User: The target is the epsilon subunit of the F-type H+-transporting ATPase from Peptostreptococcus, and the binder is a nanobody.

Target sequence: MFKLKVVTPHKTFYDEIAEMVIFKTIVGDRAILRGHVPIVTGIKEGKLKIKKDGKFMYAEIGNGFVTVDPNSETVIVTERAEWGAEE

Starting nanobody: QVQLVQSGGGLVQAGGSLRLSCAASVRVSDFLVSGWYRQAPGKQRELVADIQSDGSTYYADSGKGRFTISRDNAKNTVYLQMNRLKPEDTAVYYCHAIDRYDLDNEAWGQGTQVTVSS

This is the structural model for those sequences.
Amino acid sequence: MFKLKVVTPHKTFYDEIAEMVIFKTIVGDRAILRGHVPIVTGIKEGKLKIKKDGKFMYAEIGNGFVTVDPNSETVIVTERAEWGAEE
Amino acid sequence: QVQLVQSGGGLVQAGGSLRLSCAASVRVSDFLVSGWYRQAPGKQRELVADIQSDGSTYYADSGKGRFTISRDNAKNTVYLQMNRLKPEDTAVYYCHAIDRYDLDNEAWGQGTQVTVSS
Repeated sequence: MFKLKVVTPHKTFYDEIAEMVIFKTIVGDRAILRGHVPIVTGIKEGKLKIKKDGKFMYAEIGNGFVTVDPNSETVIVTERAEWGAEE
Repeated sequence: QVQLVQSGGGLVQAGGSLRLSCAASVRVSDFLVSGWYRQAPGKQRELVADIQSDGSTYYADSGKGRFTISRDNAKNTVYLQMNRLKPEDTAVYYCHAIDRYDLDNEAWGQGTQVTVSS
């Protein structure tokens, strides 16, 4: 598990532990799990999937970027975020 | 459930090479992510390398430049080529995958011992 923060210009949308996060990039979907190497990469608007307590939560987010530091702490900065229906 | 069956591994002298194989029960092209972790005695399991659905690869610093992850869609297998092995590479290596069509279930291989003698 790792710390995940999702922020918009107006609020912190998510600030809890996660098991996995899945987002869209210009080259396809990407997953971040604990132990992922540090990266900075762009996020394409679309679905954000957050796994916590063995279950996925789904959000619609705008364009943005993600950073992963050496301790797997993950920050997503996005234009917007709202919770969606589960698939 | 996705099943992952590992092969390869064993004892090798420092400077040698090994190729680890991970055969999957589903198409490896369906994986959102697949990769290799390792665990040395008394240490936490750590990521060694992964390959994402788009083919992008990432390597931990410990193996960067020496290790290569790949997949072979025809053989439904993910490989880790390990070159210029060092004693500190000694660990049990586990393959890992997530099928994009079954995101609730992480799959792990059974583990294979890699031992690098000095």

What is the site like?

Model: It spans strands and loops, mixing hydrophobic target residues such as Met20, Ile22 and Val37 with charged ones such as Asp29, Arg30 and Lys49. Numbering is sequential along each chain, with no antibody scheme. All structures and binding outcomes here are computed predictions, not measurements.

User: The first step is E106P in the binder's CDR3, where Glu106 grazes target Lys51. Does the variant bind more tightly than the starting design?

Model: No; predicted binding is weaker, so the start remains the incumbent, our best design so far. The variant has no reliable pose to explain why, though proline may constrain the loop unfavorably.

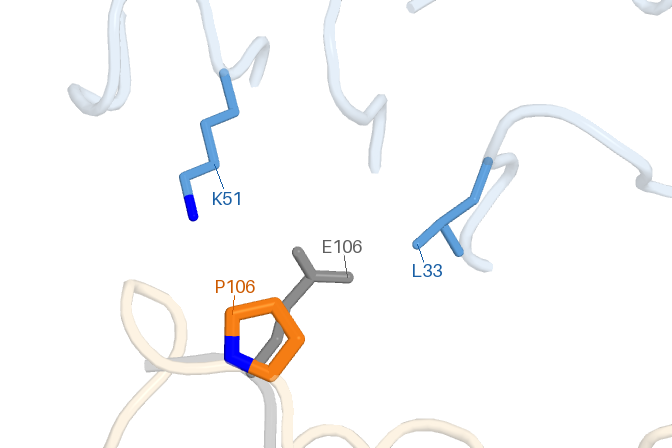
E106P near target Leu33 and Lys51, with the old side chain gray, the new one orange and target residues blue. In every panel, a dashed line is a polar contact in that particular model; a bond that most other predictions lack is treated as absent in the text.

User: Binder Tyr58, in CDR2, has no steady target contact, and Glu106 only brushes target Lys51. Do Y58N and E106L improve complementarity?

Model: No, modelled binding worsens, and both are dropped. The pose is uncertain. Losing the negative charge near target Lys51 could underlie both setbacks, but Y58N may also contribute.

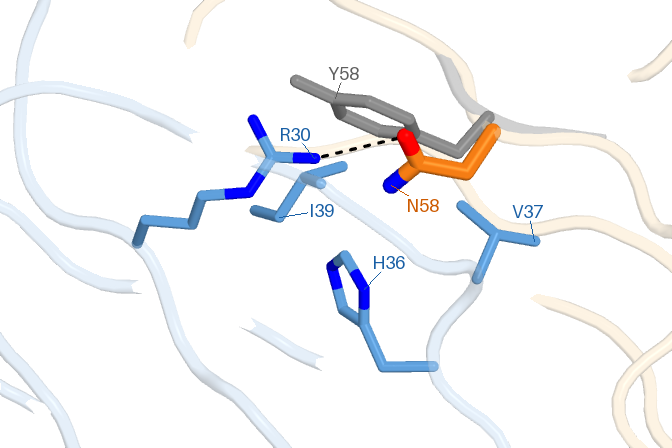
Y58N beside target Arg30, His36, Val37 and Ile39.

User: Neither Tyr58 nor Tyr59 of the binder touches the target consistently. Can Y58W with Y59F out-bind the incumbent?

Model: No, it roughly ties in the prediction, so the incumbent stays. With no dependable pose, nothing shows either new ring finding a partner.

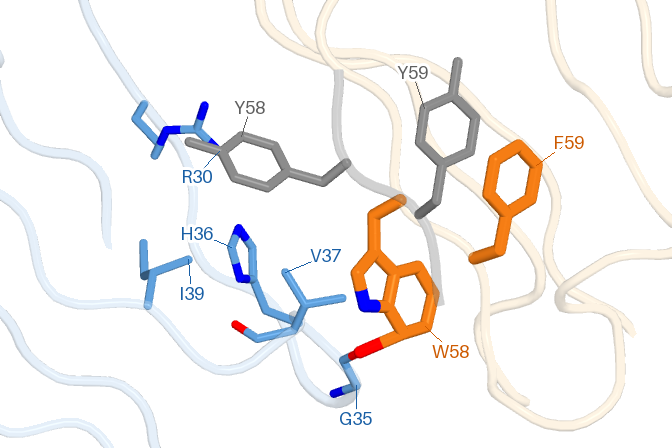
Y58W and Y59F with target Arg30, Gly35, His36, Val37 and Ile39.

User: Binder Asp104, in CDR3, lacks a steady contact just as Tyr58 does. Would Y58M with D104Y be worth keeping?

Model: Yes, predicted binding improves, making this the incumbent. Met58 nestles against target Arg30, His36, Val37 and Ile39, while Tyr104 lies against target Phe56 and hydrogen-bonds to its backbone. Elsewhere, binder Leu47 gains a backbone hydrogen bond with target Gly35 and contact with His36, and binder His96 meets target Leu33, though binder Leu32 leaves target Ala31. Flexible methionine plausibly suits its partly hydrophobic patch, but either substitution could drive the gain.

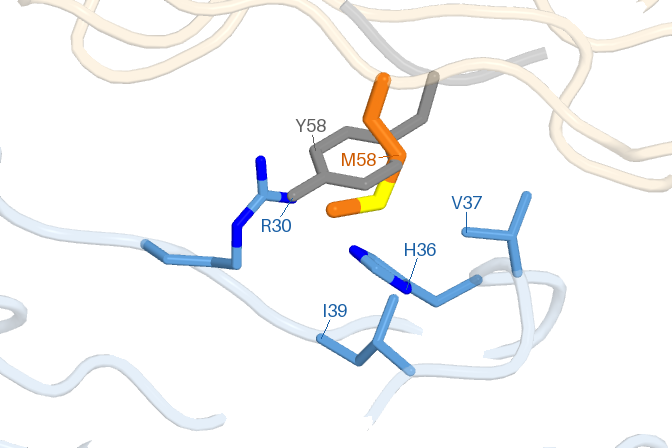
Y58M among target Arg30, His36, Val37 and Ile39.

User: Next come L32K and Y104D. Binder Leu32, in CDR1, rests on target Ile22 and Asp29, and Tyr104 on target Phe56. Is binding tighter?

Model: No; it is predicted to be far weaker, and neither is kept. No trustworthy pose emerges. Both put charges where uncharged side chains pack, so either could be responsible.

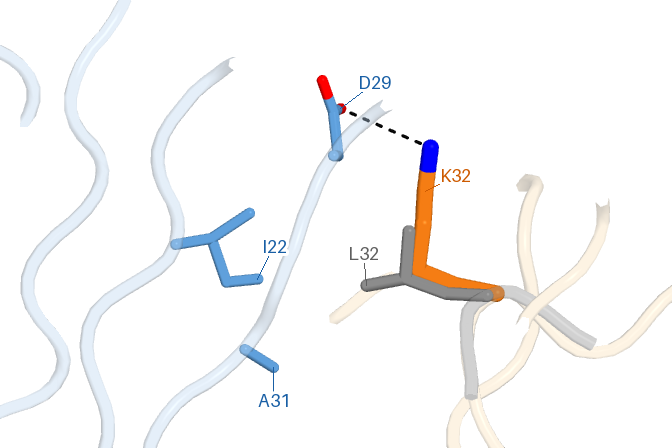
L32K near target Ile22, Asp29 and Ala31.

User: Binder Gln52 now leans on target Arg30, beside the patch that Met58 covers. Do Q52L and M58L improve the fit?

Model: No, computed binding worsens, so the incumbent stands. The placement is unclear. Branched leucine may fit the patch less well than methionine, or position 52 may need a polar group.

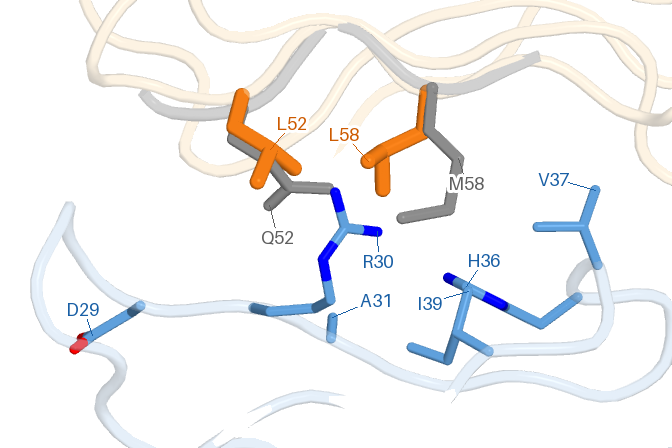
M58L and Q52L, overlaid on the earlier pose, near target Asp29, Arg30, Val37 and Ile39.

User: Can Q52N alone, shortening that same neighbor of target Arg30, out-bind the incumbent?

Model: Yes, it is predicted to, and it is carried forward. Asn52 hydrogen-bonds to the backbone of target Val27 and Asp29. Being one methylene shorter probably puts the amide at the right distance, and here the credit belongs to a single substitution.

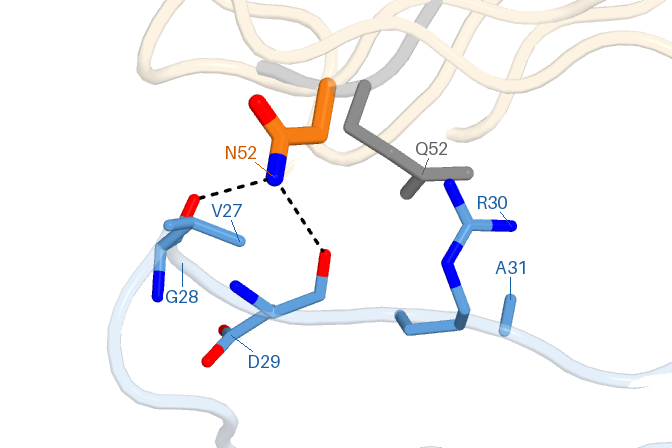
Q52N alongside target Val27 through Ala31.

User: Binder Leu32 contacts target Ile22 and Asp29, while Tyr104 contacts target Lys55 and Phe56 and keeps its hydrogen bond. Would L32G with Y104H be worth adopting?

Model: No, expected binding declines sharply, and the pair is discarded. The contacts cannot be read with confidence. Glycine removes a packing side chain and may loosen CDR1, while histidine offers a smaller ring; this step cannot separate them.

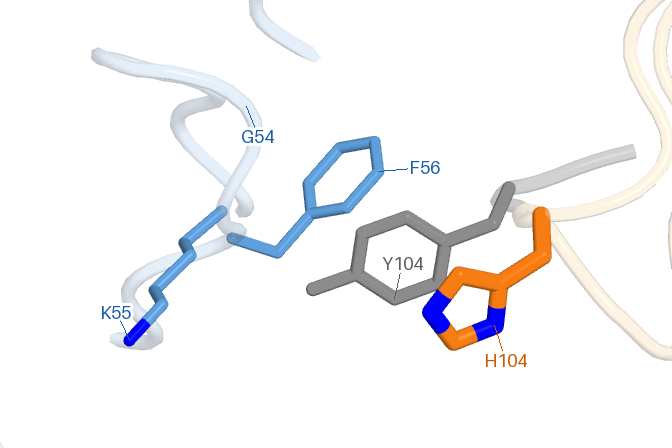
Y104H, overlaid on the earlier pose, with target Gly54, Lys55 and Phe56.

User: Now Y104H, replacing the same ring on target Lys55 and Phe56, comes with D54Q. Binder Asp54 scarcely reaches target Val27 and Gly28. Does this variant bind more tightly?

Model: Yes, modelled binding is tighter, and both join the incumbent. Gln54 sits against target Gly28 and hydrogen-bonds to its backbone, whereas His104 only skims target Gly54 and Phe56. The longer, neutral glutamine plausibly reaches the loop better, though its effect is not isolated. Since histidine is tolerated here, L32G looks the likelier cause of the previous loss.

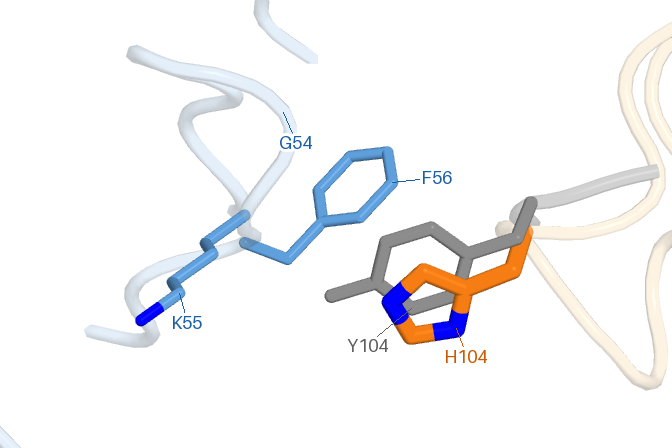
Y104H beside target Gly54, Lys55 and Phe56.

User: Binder Met58 covers target Arg30, Val37 and Ile39, and His104 has just those light contacts. Do M58W and H104Y improve complementarity?

Model: No, predicted binding worsens greatly, so neither stays. Trp58 touches the same patch plus target His36, and Tyr104 regains its earlier contacts. However, binder Leu47 loses its packing against target Val37, as does binder Gln54 against target Gly28. Tyr104 features in earlier incumbents, so I suspect the bulky tryptophan displaces its neighbors.

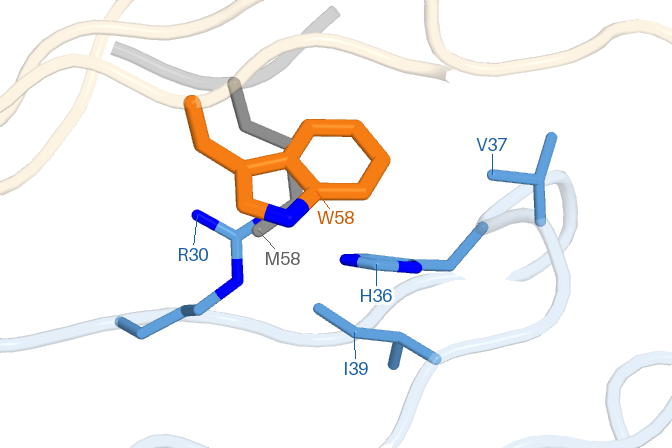
M58W among target Arg30, His36, Val37 and Ile39.

User: Can L32K by itself, replacing the leucine on target Ile22 and Asp29, out-bind the incumbent?

Model: No, the prediction is about a tie, and leucine stays. Lys32 keeps both contacts and forms a salt bridge with target Asp29, but repulsion from nearby target Lys49 may offset that. Binder Trp108 gains contact with target Leu33, while binder Leu47 loses target Val37. This points to Y104D in the earlier pairing with L32K, although the background differs.

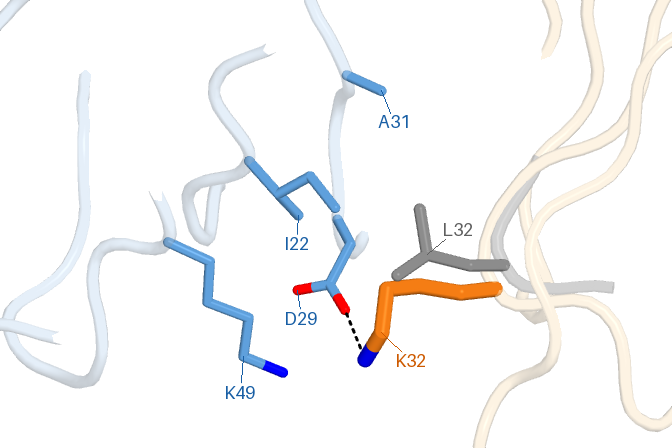
L32K with target Ile22, Asp29, Ala31 and Lys49.

User: Q54D and M58Y restore starting residues, replacing the glutamine bonded to target Gly28 and the methionine on target Arg30, Val37 and Ile39. Are they worth keeping?

Model: No, computed binding falls steeply, and the incumbent holds. There is no convincing pose, but both restored residues make little contact in earlier designs, so two footholds are probably given up together.

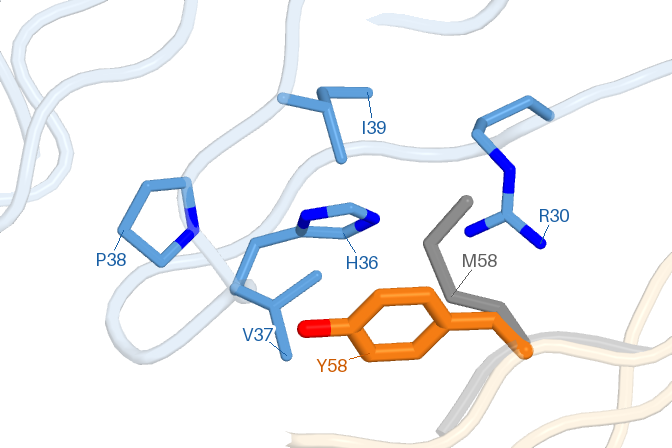
M58Y, overlaid on the earlier pose, near target Arg30 and His36 through Ile39.

User: Binder Ile98 rests on target Met20, and Met58 on its usual patch. Does M58E with I98Y bind more tightly?

Model: No; predicted binding is far weaker, and both are rejected. Tyr98 spreads over target Met20, Ile22, Lys49 and Phe56, while Glu58 trades its packing for a hydrogen bond to target His36. Binder Gln54 loses its bond to target Gly28, and binder Leu103 loses target Ile22. A carboxylate may suit the hydrophobic patch poorly, or the tyrosine may crowd CDR3.

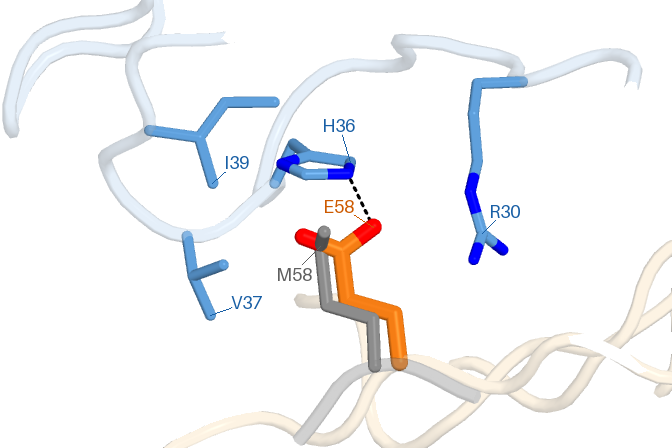
M58E beside target Arg30, His36, Val37 and Ile39.

User: Binder Ser56, in CDR2, touches target Val27, and Leu32 still meets target Ile22 and Asp29. Do L32M and S56G improve the interface?

Model: No, modelled binding worsens, leaving the incumbent in place. Met32 keeps leucine's partners, but Gly56 hardly reaches target Val27. Lost packing or a floppier loop is a plausible cause, though methionine is not cleared.

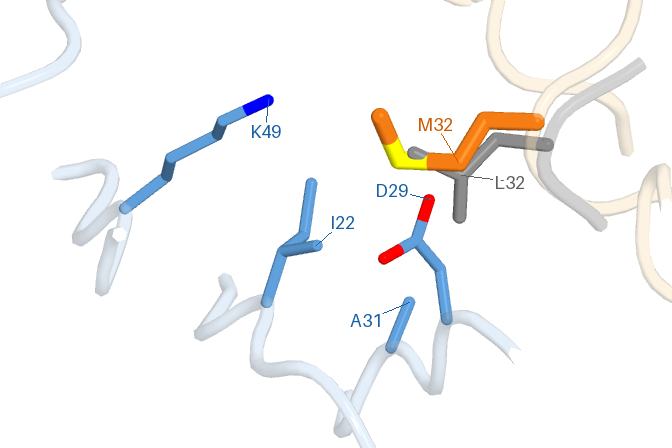
L32M with target Ile22, Asp29, Ala31 and Lys49.

User: S56F replaces that serine on target Val27, and L103V shortens a binder leucine touching target Ile22, Lys49 and Phe56. Can this pair out-bind the incumbent?

Model: Yes, it can in the prediction, and it becomes the incumbent. Both positions keep the same partners, so the contacts alone do not explain the gain. The new ring may cover target Val27 more fully, or valine may fit more comfortably.

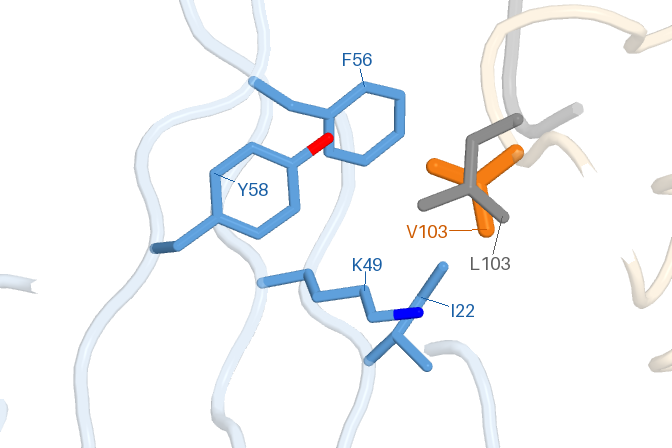
L103V among target Ile22, Lys49, Phe56 and Tyr58.

User: Would I98L, changing the binder isoleucine on target Met20, be worth keeping?

Model: Not especially; expected binding barely changes, so isoleucine remains. Leu98 reaches target Ile22 as well as Met20, but binder Val103 loses target Lys49 and binder Glu106 loses target Met20. The gains and losses probably cancel.

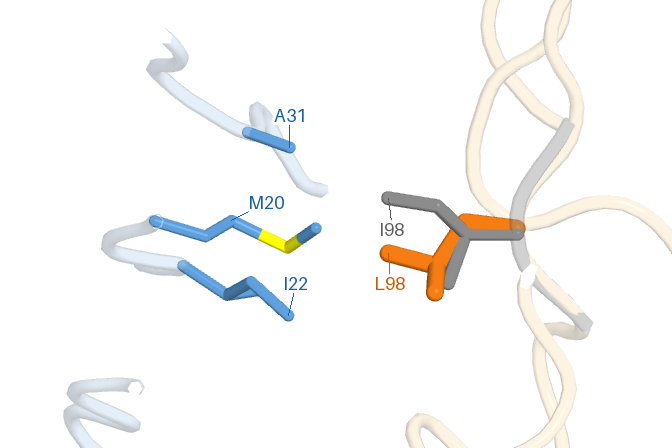
I98L near target Met20, Ile22 and Ala31.

User: Which design is best overall?

Model: The one carrying Q52N, D54Q, S56F, Y58M, L103V and D104H. It is predicted to bind far better than the start, with a confidently modelled interface.

Final nanobody: QVQLVQSGGGLVQAGGSLRLSCAASVRVSDFLVSGWYRQAPGKQRELVADINSQGFTMYADSGKGRFTISRDNAKNTVYLQMNRLKPEDTAVYYCHAIDRYDVHNEAWGQGTQVTVSS

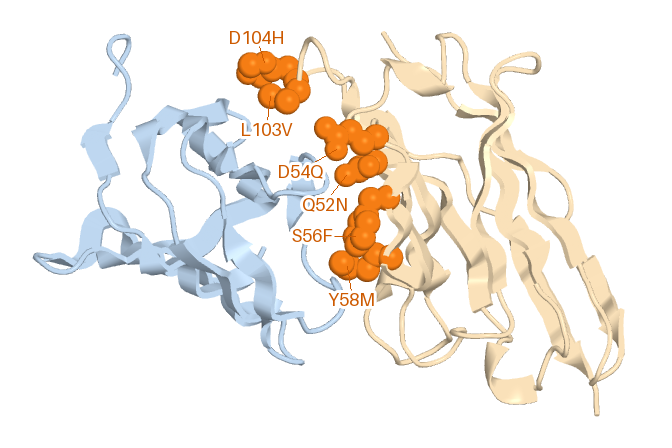
The final complex, with the target pale blue, the binder pale orange and side chains that differ from the start as orange spheres.

User: What does this target want from a binder?

Model: In CDR2, the predictions favor neutral amides, Asn52 and Gln54, that hydrogen-bond to the target backbone from Val27 to Asp29. They also favor hydrophobic cover, with binder Phe56 on target Val27 and flexible Met58 on target Arg30, Val37 and Ile39. Of these, only Asn52 shows its benefit in isolation.

Across target Met20, Ile22, Lys49 and Phe56, they favor modest aliphatic side chains at binder positions 32, 98 and 103, with lysine tolerated at 32 and a ring at 104. Binder Leu47 and His96 hold the target loop from Leu33 to Val37, while binder Asp50 and Glu106 form salt bridges with target Arg30 and Lys51, respectively.

They disfavor proline at binder position 106 and, judging only from paired substitutions, glycine at 32 or 56, aspartate at 54 or 104, and large aromatic or acidic side chains at 58. A larger side chain is not favored when its new contacts come at the expense of its neighbors.